Nanobody replacements against a Bacillaceae acylphosphatase

The surface this nanobody covers on the acylphosphatase is made mainly of two loops and the side of a helix. An exposed proline and phenylalanine sit in one loop, with helix tyrosines nearby and several charged residues around them. All structures and changes in binding here come from computation, and none has been measured.

Target sequence: MKRLHVIVHGRVQGVGFRYYAQHEALKWDLTGWVKNNEDGTVELEAQGHEERIHLFIDKIRQGSPFSKVTHLDIQSIDPIPNEKTFRIIY

Starting nanobody: QVQLQESGGGLVQPGGSLRLSCIASGRTSSIRAMGWFRQVPGKERTFVSGIYWNPGRTYYVNSVKGRFTISRDRAKNTVYLQMNSLKPEDTAVYYCAAKLYYDTYDYWGQGTQVTVSS

Computed backbone of the complex, before any changes:
């Protein structure tokens, strides 16, 4: 069980990115959350099996069709027990 | 470059349905994705639904899931948005958008007005 904290840079707000991230996370049975930051970045945490998290990160680098991801800041963090969903935080 | 033409907007009562169409012309062989955004006066344009041209995967904002369906006809270079169970909150100008594989620009149509009102 692995958990990542990610800051997504680029043209990533107002282009459906959070909904794309949620859809991809649920596809790989990941839990966590995603939100828009006031500085224009998207912040997320994703938790699950290591191989599935790497597949998810590849999709985050690709981005939603109308986004442009320029950079990811990725940090490994401690897993959270009993997390059941991947939700959008406002 | 690609040109987009929307159609299918109009006035409908709450609970009604509309089907939007968007025909792409020009360099259509390079289309990576198409989608729909909407804009209420005084607010930013917001994402509604999108479809990757290949393999046809779709995605939606939560507020329209179960009510709206995006689909495409690759032979006609057309994307559709079937809008069911329409609510007054869905009132907006709906814009078609396209993304090409090697182009950095997003392409936009002129918009079509959808009004949901009793």
């Amino acid at each position: 069980m692995k958990r990542l904290h990610v800051i997504v840079h680029g043209r990533v707000q107002g282009v459906g990115f959070r909904y794309y991230a949620q859809h991809e996370a649920l596809k790989w049975d990941l839990t966590g959350w995603v939100k828009n930051n006031e500085d224009g970045t998207v912040e997320l945490e994703a938790q699950g099996h290591e191989e599935r998290i790497h597949l998810f990160i590849d999709k985050i680098r690709q981005g939603s069709p109308f986004s442009k991801v320029t950079h990811l800041d990725i940090q490994s963090i401690d897993p959270i027990p009993n997390e059941k969903t991947f939700r959008i935080i406002y | 470059q690609v040109q987009l033409q929307e159609s299918g907007g109009g006035l409908v009562q709450p609970g009604g349905s509309l089907r939007l169409s968007c025909i792409a012309s020009g360099r259509t062989s390079s289309i990576r994705a198409m989608g729909w955004f909407r804009q209420v006066p005084g607010k930013e344009r917001t994402f509604v639904s999108g479809i990757y041209w290949n393999p046809g995967r779709t995605y939606y904002v939560n507020s329209v899931k179960g009510r709206f369906t995006i689909s495409r006809d690759r032979a006609k270079n057309t994307v559709y948005l079937q809008m069911n169970s329409l609510k007054p909150e869905d009132t907006a100008v709906y814009y078609c958008a396209a993304k090409l594989y090697y182009d950095t620009y997003d392409y936009w149509g002129q918009g079509t007005q959808v009004t949901v009102s009793s």

Residues are numbered sequentially along each chain, without an antibody numbering scheme. Each design is built on and compared with the baseline, meaning the best sequence so far.

1. With T58V in CDR2, computed binding stays about level. The binder's threonine only grazes target H23, and the similarly sized valine keeps no steady contact, so the position seems to contribute little. The baseline is unchanged.

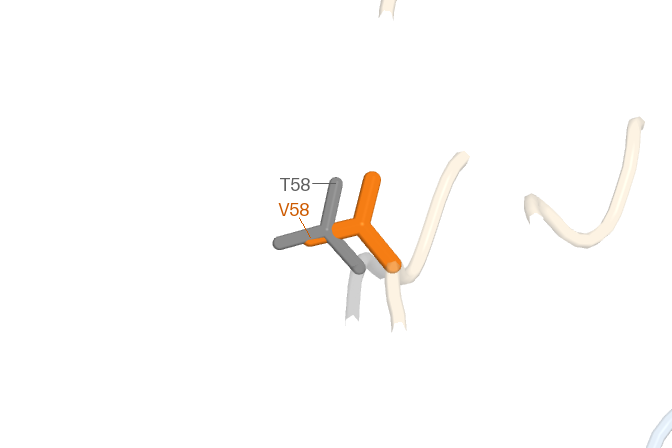
T58V, with no target residue near enough to draw; close-ups show the old side chain in gray, the new in orange and target residues in blue. Throughout, dashed lines are the polar contacts of just the one model drawn; some don't hold up in repeat predictions, and the text doesn't count them.

2. Y59R, also in CDR2, sends computed binding down. The binder's tyrosine lies against target Y20 and P65, and with arginine the nanobody cannot be placed reliably. A flexible, charged chain is probably a poor substitute for a flat ring on this mostly nonpolar patch. The replacement is dropped.

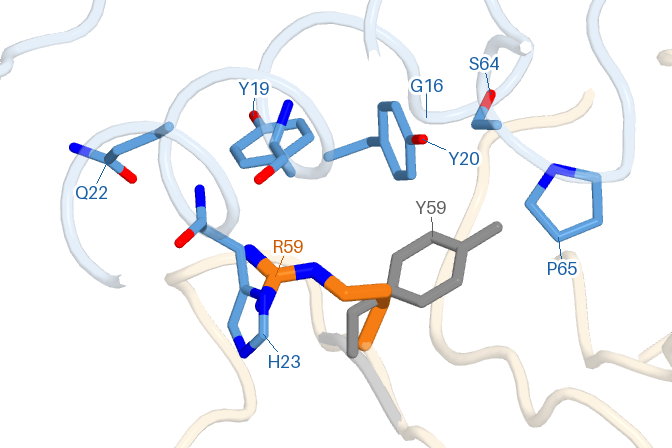
Y59R overlaid on the baseline pose, with target residues including Y19, Y20, H23 and P65.

3. Computed binding goes down with G35K in CDR1. The glycine sits at the fringe of target F66, and the lysine design has no dependable bound structure. Adding a long, charged side chain there may crowd the phenyl ring, so G35 stays.

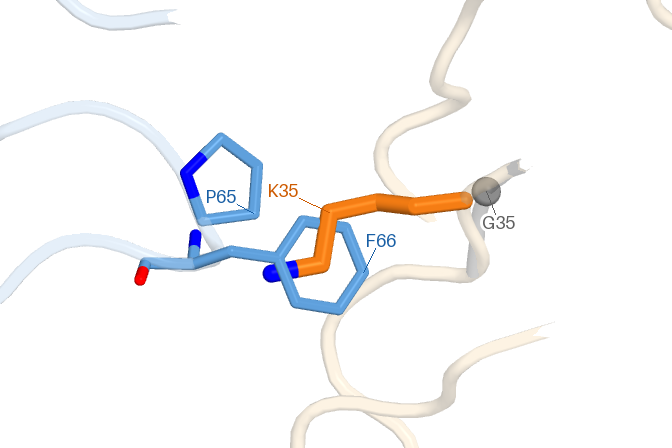
G35K overlaid on the baseline pose, beside target P65 and F66.

4. For Y52H/D106W, in CDR2 and CDR3, computed binding goes down. In the baseline, binder Y52 rests on target P65 and hydrogen-bonds to the backbone of G63, while binder D106 forms a salt bridge with target R11. The new design's placement is uncertain, and either replacement could be responsible. Neither is kept.

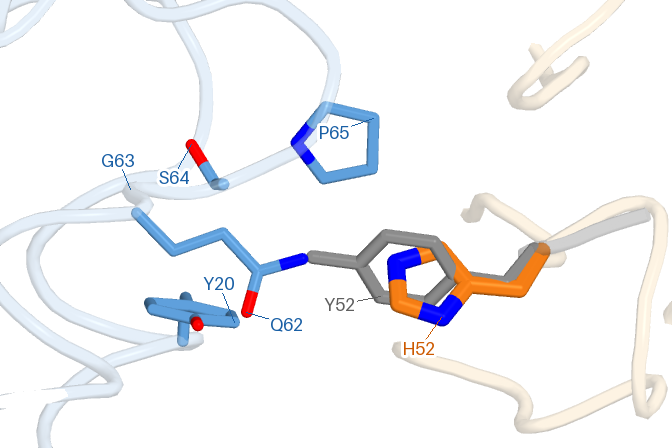
Y52H overlaid on the baseline pose, with target Y20 and Q62 through P65.

5. Y52H/A97V takes computed binding down, and the pair is discarded. Binder A97, in CDR3, normally touches target F66, but no trustworthy pose emerges here to show how valine fits. Histidine at 52 is common to this design and the previous one, which makes it a suspect, though it is never tested alone.

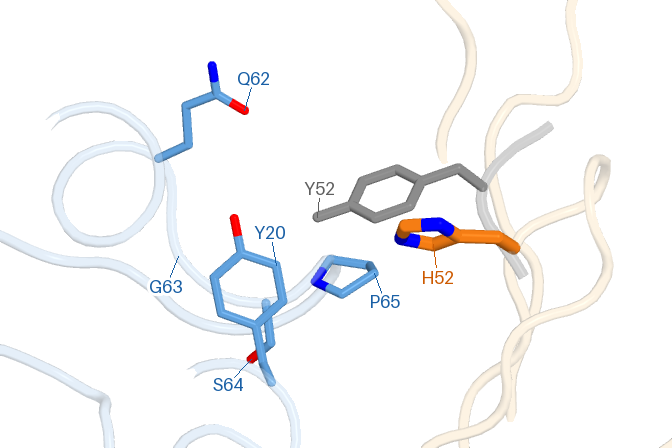
Y52H among target Y20, Q62, G63, S64 and P65.

6. Y52I/A97T leaves computed binding roughly where it was. The isoleucine keeps contact with target P65 without the hydrogen bond to G63, and the threonine still meets target F66. The pose shifts: binder Y59 takes over contact with target G16 from binder F47, and binder R57 loses its salt bridge to target E24 but also escapes the like charge of K27. These changes may cancel out. The baseline stands.

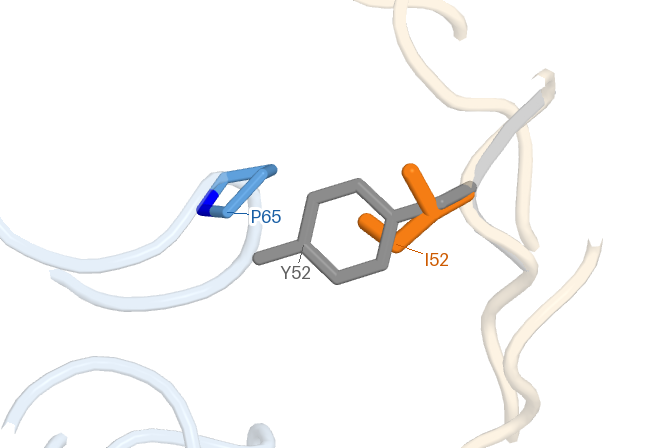
Y52I beside target P65, with the old binder overlaid on the new pose.

7. With A33V in CDR1, computed binding goes down. The binder's alanine sits directly against target P65, and the valine design finds no well-defined pose. The likely reading is that there is too little room for a branched side chain. Valine is not carried forward.

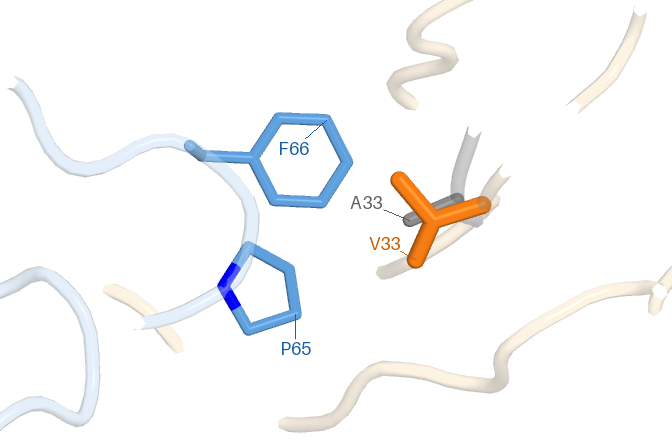
A33V next to target P65 and F66.

8. Y52K moves computed binding down and is set aside. The tyrosine's contacts with target G63 and P65 give way to an uncertain arrangement. Since the isoleucine design holds its level without that hydrogen bond, the trouble may be placing a charge against the proline.

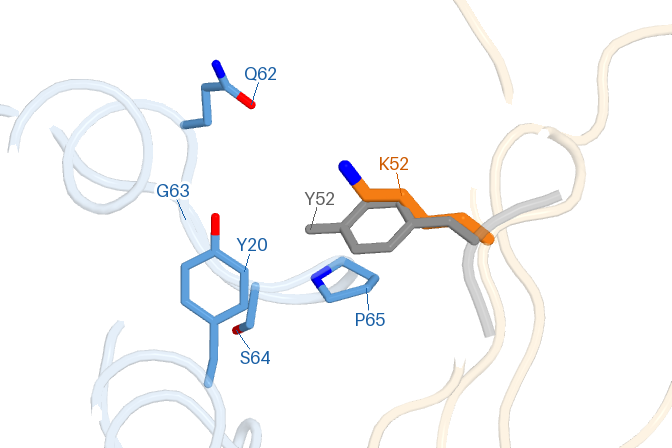
Y52K with target Y20 and the stretch from Q62 to P65.

9. Computed binding goes down for Y59F/A98Y. Phenylalanine preserves the ring that lies on target Y20 and P65 but lacks the hydroxyl, while tyrosine adds bulk in CDR3 where alanine only brushes target F66. Without a reliable complex, the two effects cannot be separated, and the baseline holds.

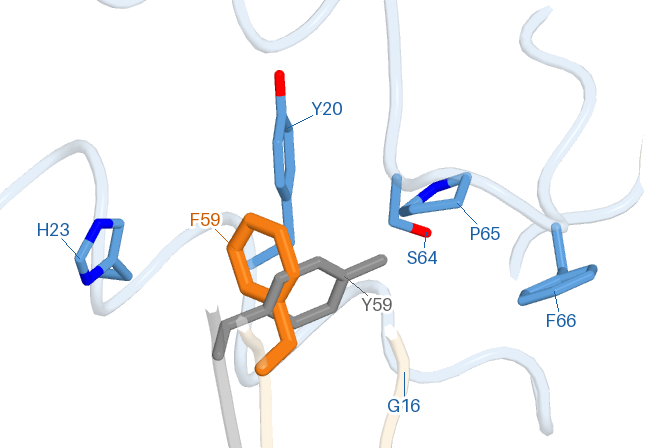
Y59F with target residues including Y20, H23, P65 and F66.

10. Under Y59S/A97P, computed binding goes down and the pose is unresolved. Serine removes the ring that covers target Y20 and P65, and proline may distort the binder backbone next to target F66. Either could account for the result, so both original residues stay.

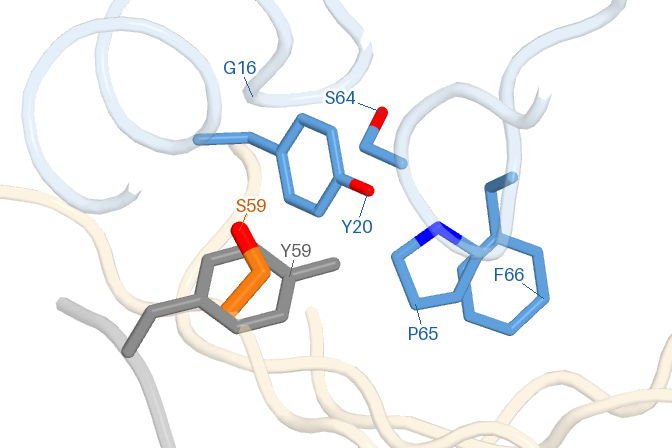
Y59S with target G16, Y20, S64, P65 and F66.

11. A33S/T104D sends computed binding up sharply. Serine keeps the alanine's contact with target P65 and adds a hydrogen bond to its backbone, apparently fitting where valine does not. In CDR3, a threonine that scarcely reaches target R11 becomes an aspartate forming a salt bridge with target K68. Binder Y52 also gains packing and a hydrogen bond to the backbone at target S64, although binder R57 loses its salt bridge with E24. Both replacements plausibly help, and the pair becomes the baseline.

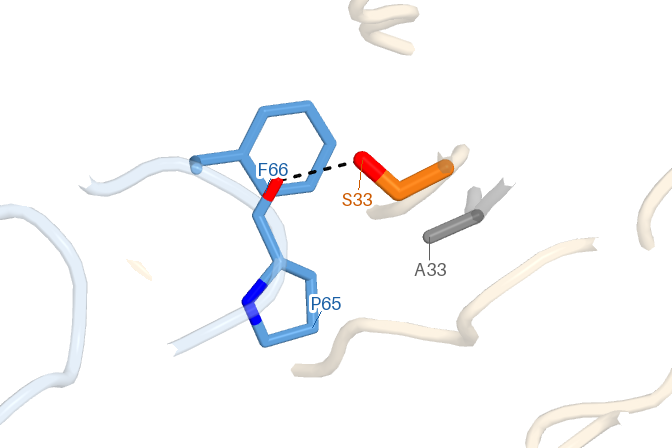
A33S beside target P65 and F66.

12. With I51Y/A97Y, computed binding goes down steeply. Binder I51, in CDR2, is only in marginal contact with target P65, while A97 sits against target F66. Two large rings may overfill these sites or disturb the nanobody's own packing, but the pose is too uncertain to tell. Neither is adopted.

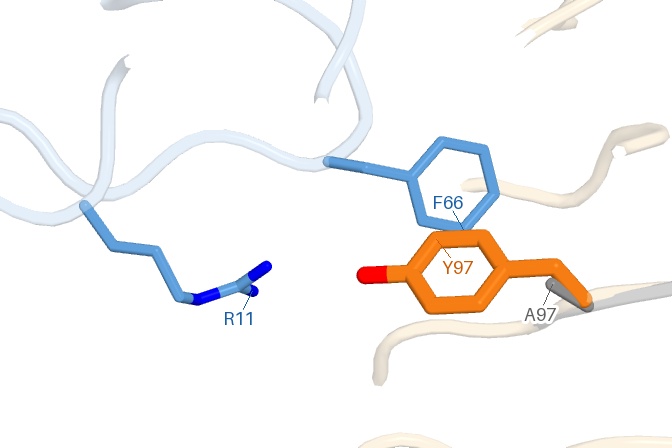
A97Y overlaid on the baseline pose, near target R11 and F66.

13. Y52F/K99G brings computed binding far down. Phenylalanine lacks the hydroxyl of binder Y52, a residue that hydrogen-bonds to the backbone of target G63 and S64. Glycine strips away the lysine chain that lies against target F66 and may loosen CDR3. No convincing pose remains, and this design alone cannot show which loss matters. The baseline is retained.

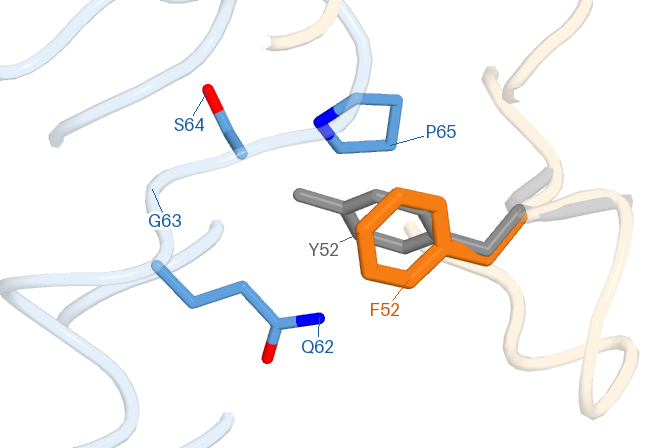
Y52F overlaid on the baseline pose, with target Q62 through P65.

14. Computed binding goes up with D106I. The aspartate's salt bridge to target R11 is exchanged for isoleucine packing against both R11 and F66. Binder F37 also picks up target V15, and binder D104 settles against target K68. Covering the phenyl ring and the arginine's hydrocarbon stem seems to be worth more than an exposed charge pair. I106 joins the baseline.

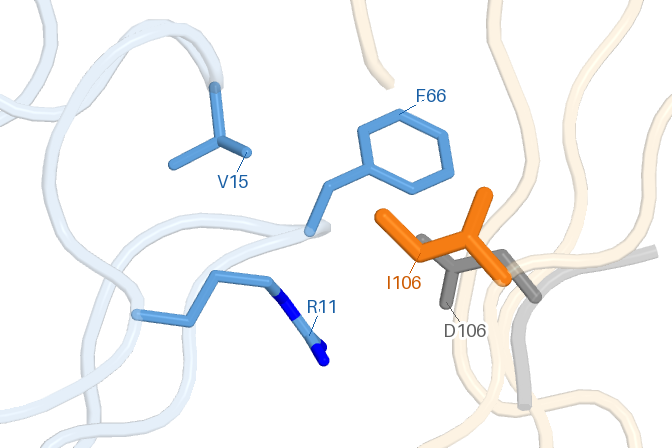
D106I with target R11, V15 and F66.

15. S33A/I106A pulls computed binding down by a wide margin. Alanine at 33 still touches target P65 but loses the hydrogen bond, and alanine at 106 leaves target R11 and hardly reaches F66. Binder R32 and Y52 also lose their hydrogen bonds to the backbone of target S64. The result fits useful roles for both S33 and I106, without showing their shares, and both are kept.

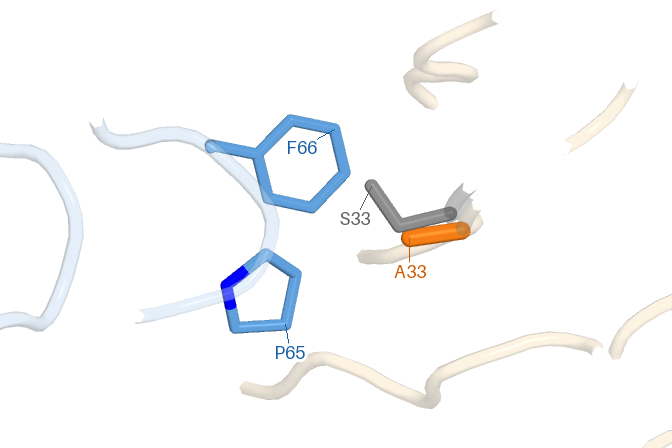
S33A next to target P65 and F66.

16. For R32Y/Y52F, computed binding goes up. In CDR1, the arginine's hydrogen bonds to the backbone of target S64 and P65 give way to a tyrosine that only skims target Q62 and P65. Phenylalanine at 52 gives up the bonds to target G63 and S64, keeps packing on S64 and P65, and reaches Y20. That extra ring contact may help, but the contacts do not fully explain a gain that comes with fewer hydrogen bonds. Phenylalanine is evidently acceptable here, which points suspicion toward K99G in design 13. Both replacements are carried forward.

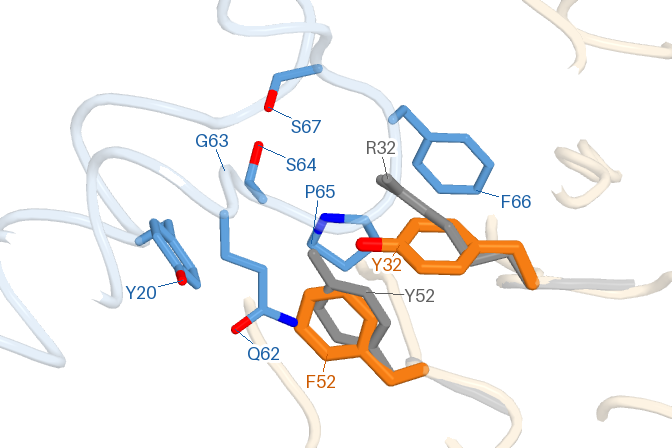
R32Y/Y52F with target Y20 and residues Q62 through S67.

The best design overall carries R32Y/A33S/Y52F/T104D/D106I. Its computed binding is far above that of the starting nanobody, and its interface is predicted with confidence.

Final sequence: QVQLQESGGGLVQPGGSLRLSCIASGRTSSIYSMGWFRQVPGKERTFVSGIFWNPGRTYYVNSVKGRFTISRDRAKNTVYLQMNSLKPEDTAVYYCAAKLYYDDYIYWGQGTQVTVSS

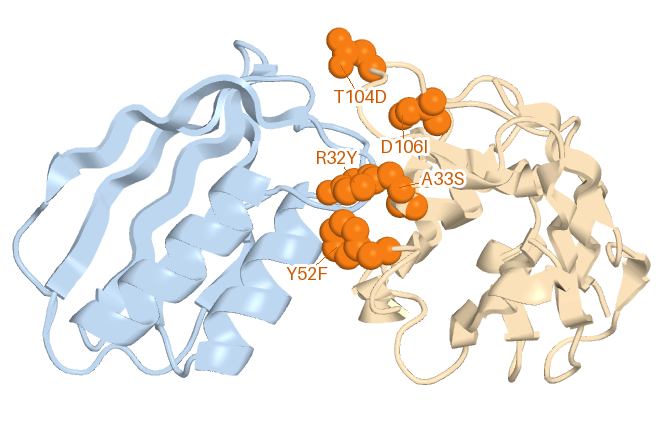
The final complex, with the target in pale blue, the binder in pale orange and side chains that differ from the start as orange spheres.

The predictions favor a binder that closely surrounds target P65 and F66. For P65, that means a small hydrogen-bonding residue at binder 33, an uncharged, largely nonpolar one at 52, and tyrosine at 59. Binder Y59 also covers target Y20 and H23 and hydrogen-bonds to E24 in the final model, and every design that replaces it fares worse. Target F66 is enclosed by binder F37, F47, A97, the chain of K99 and I106, with a small residue preferred at 97 and a substantial hydrophobic one at 106.

Around that center, the predictions favor an acid at binder 104 to pair with target K68. The framework contributes too: binder F37 and F47 cover target V15, while binder V61 and N62 meet target Y19. Binder R57 and K99 remain near positive target residues, but no design shows that relieving this helps.

The replacements to avoid, on these predictions, are positive charges at binder 35, 52 or 59 and valine at 33. Large rings at 51, 97 or 98, histidine at 52 and glycine at 99 also look risky, though each is seen only alongside another replacement.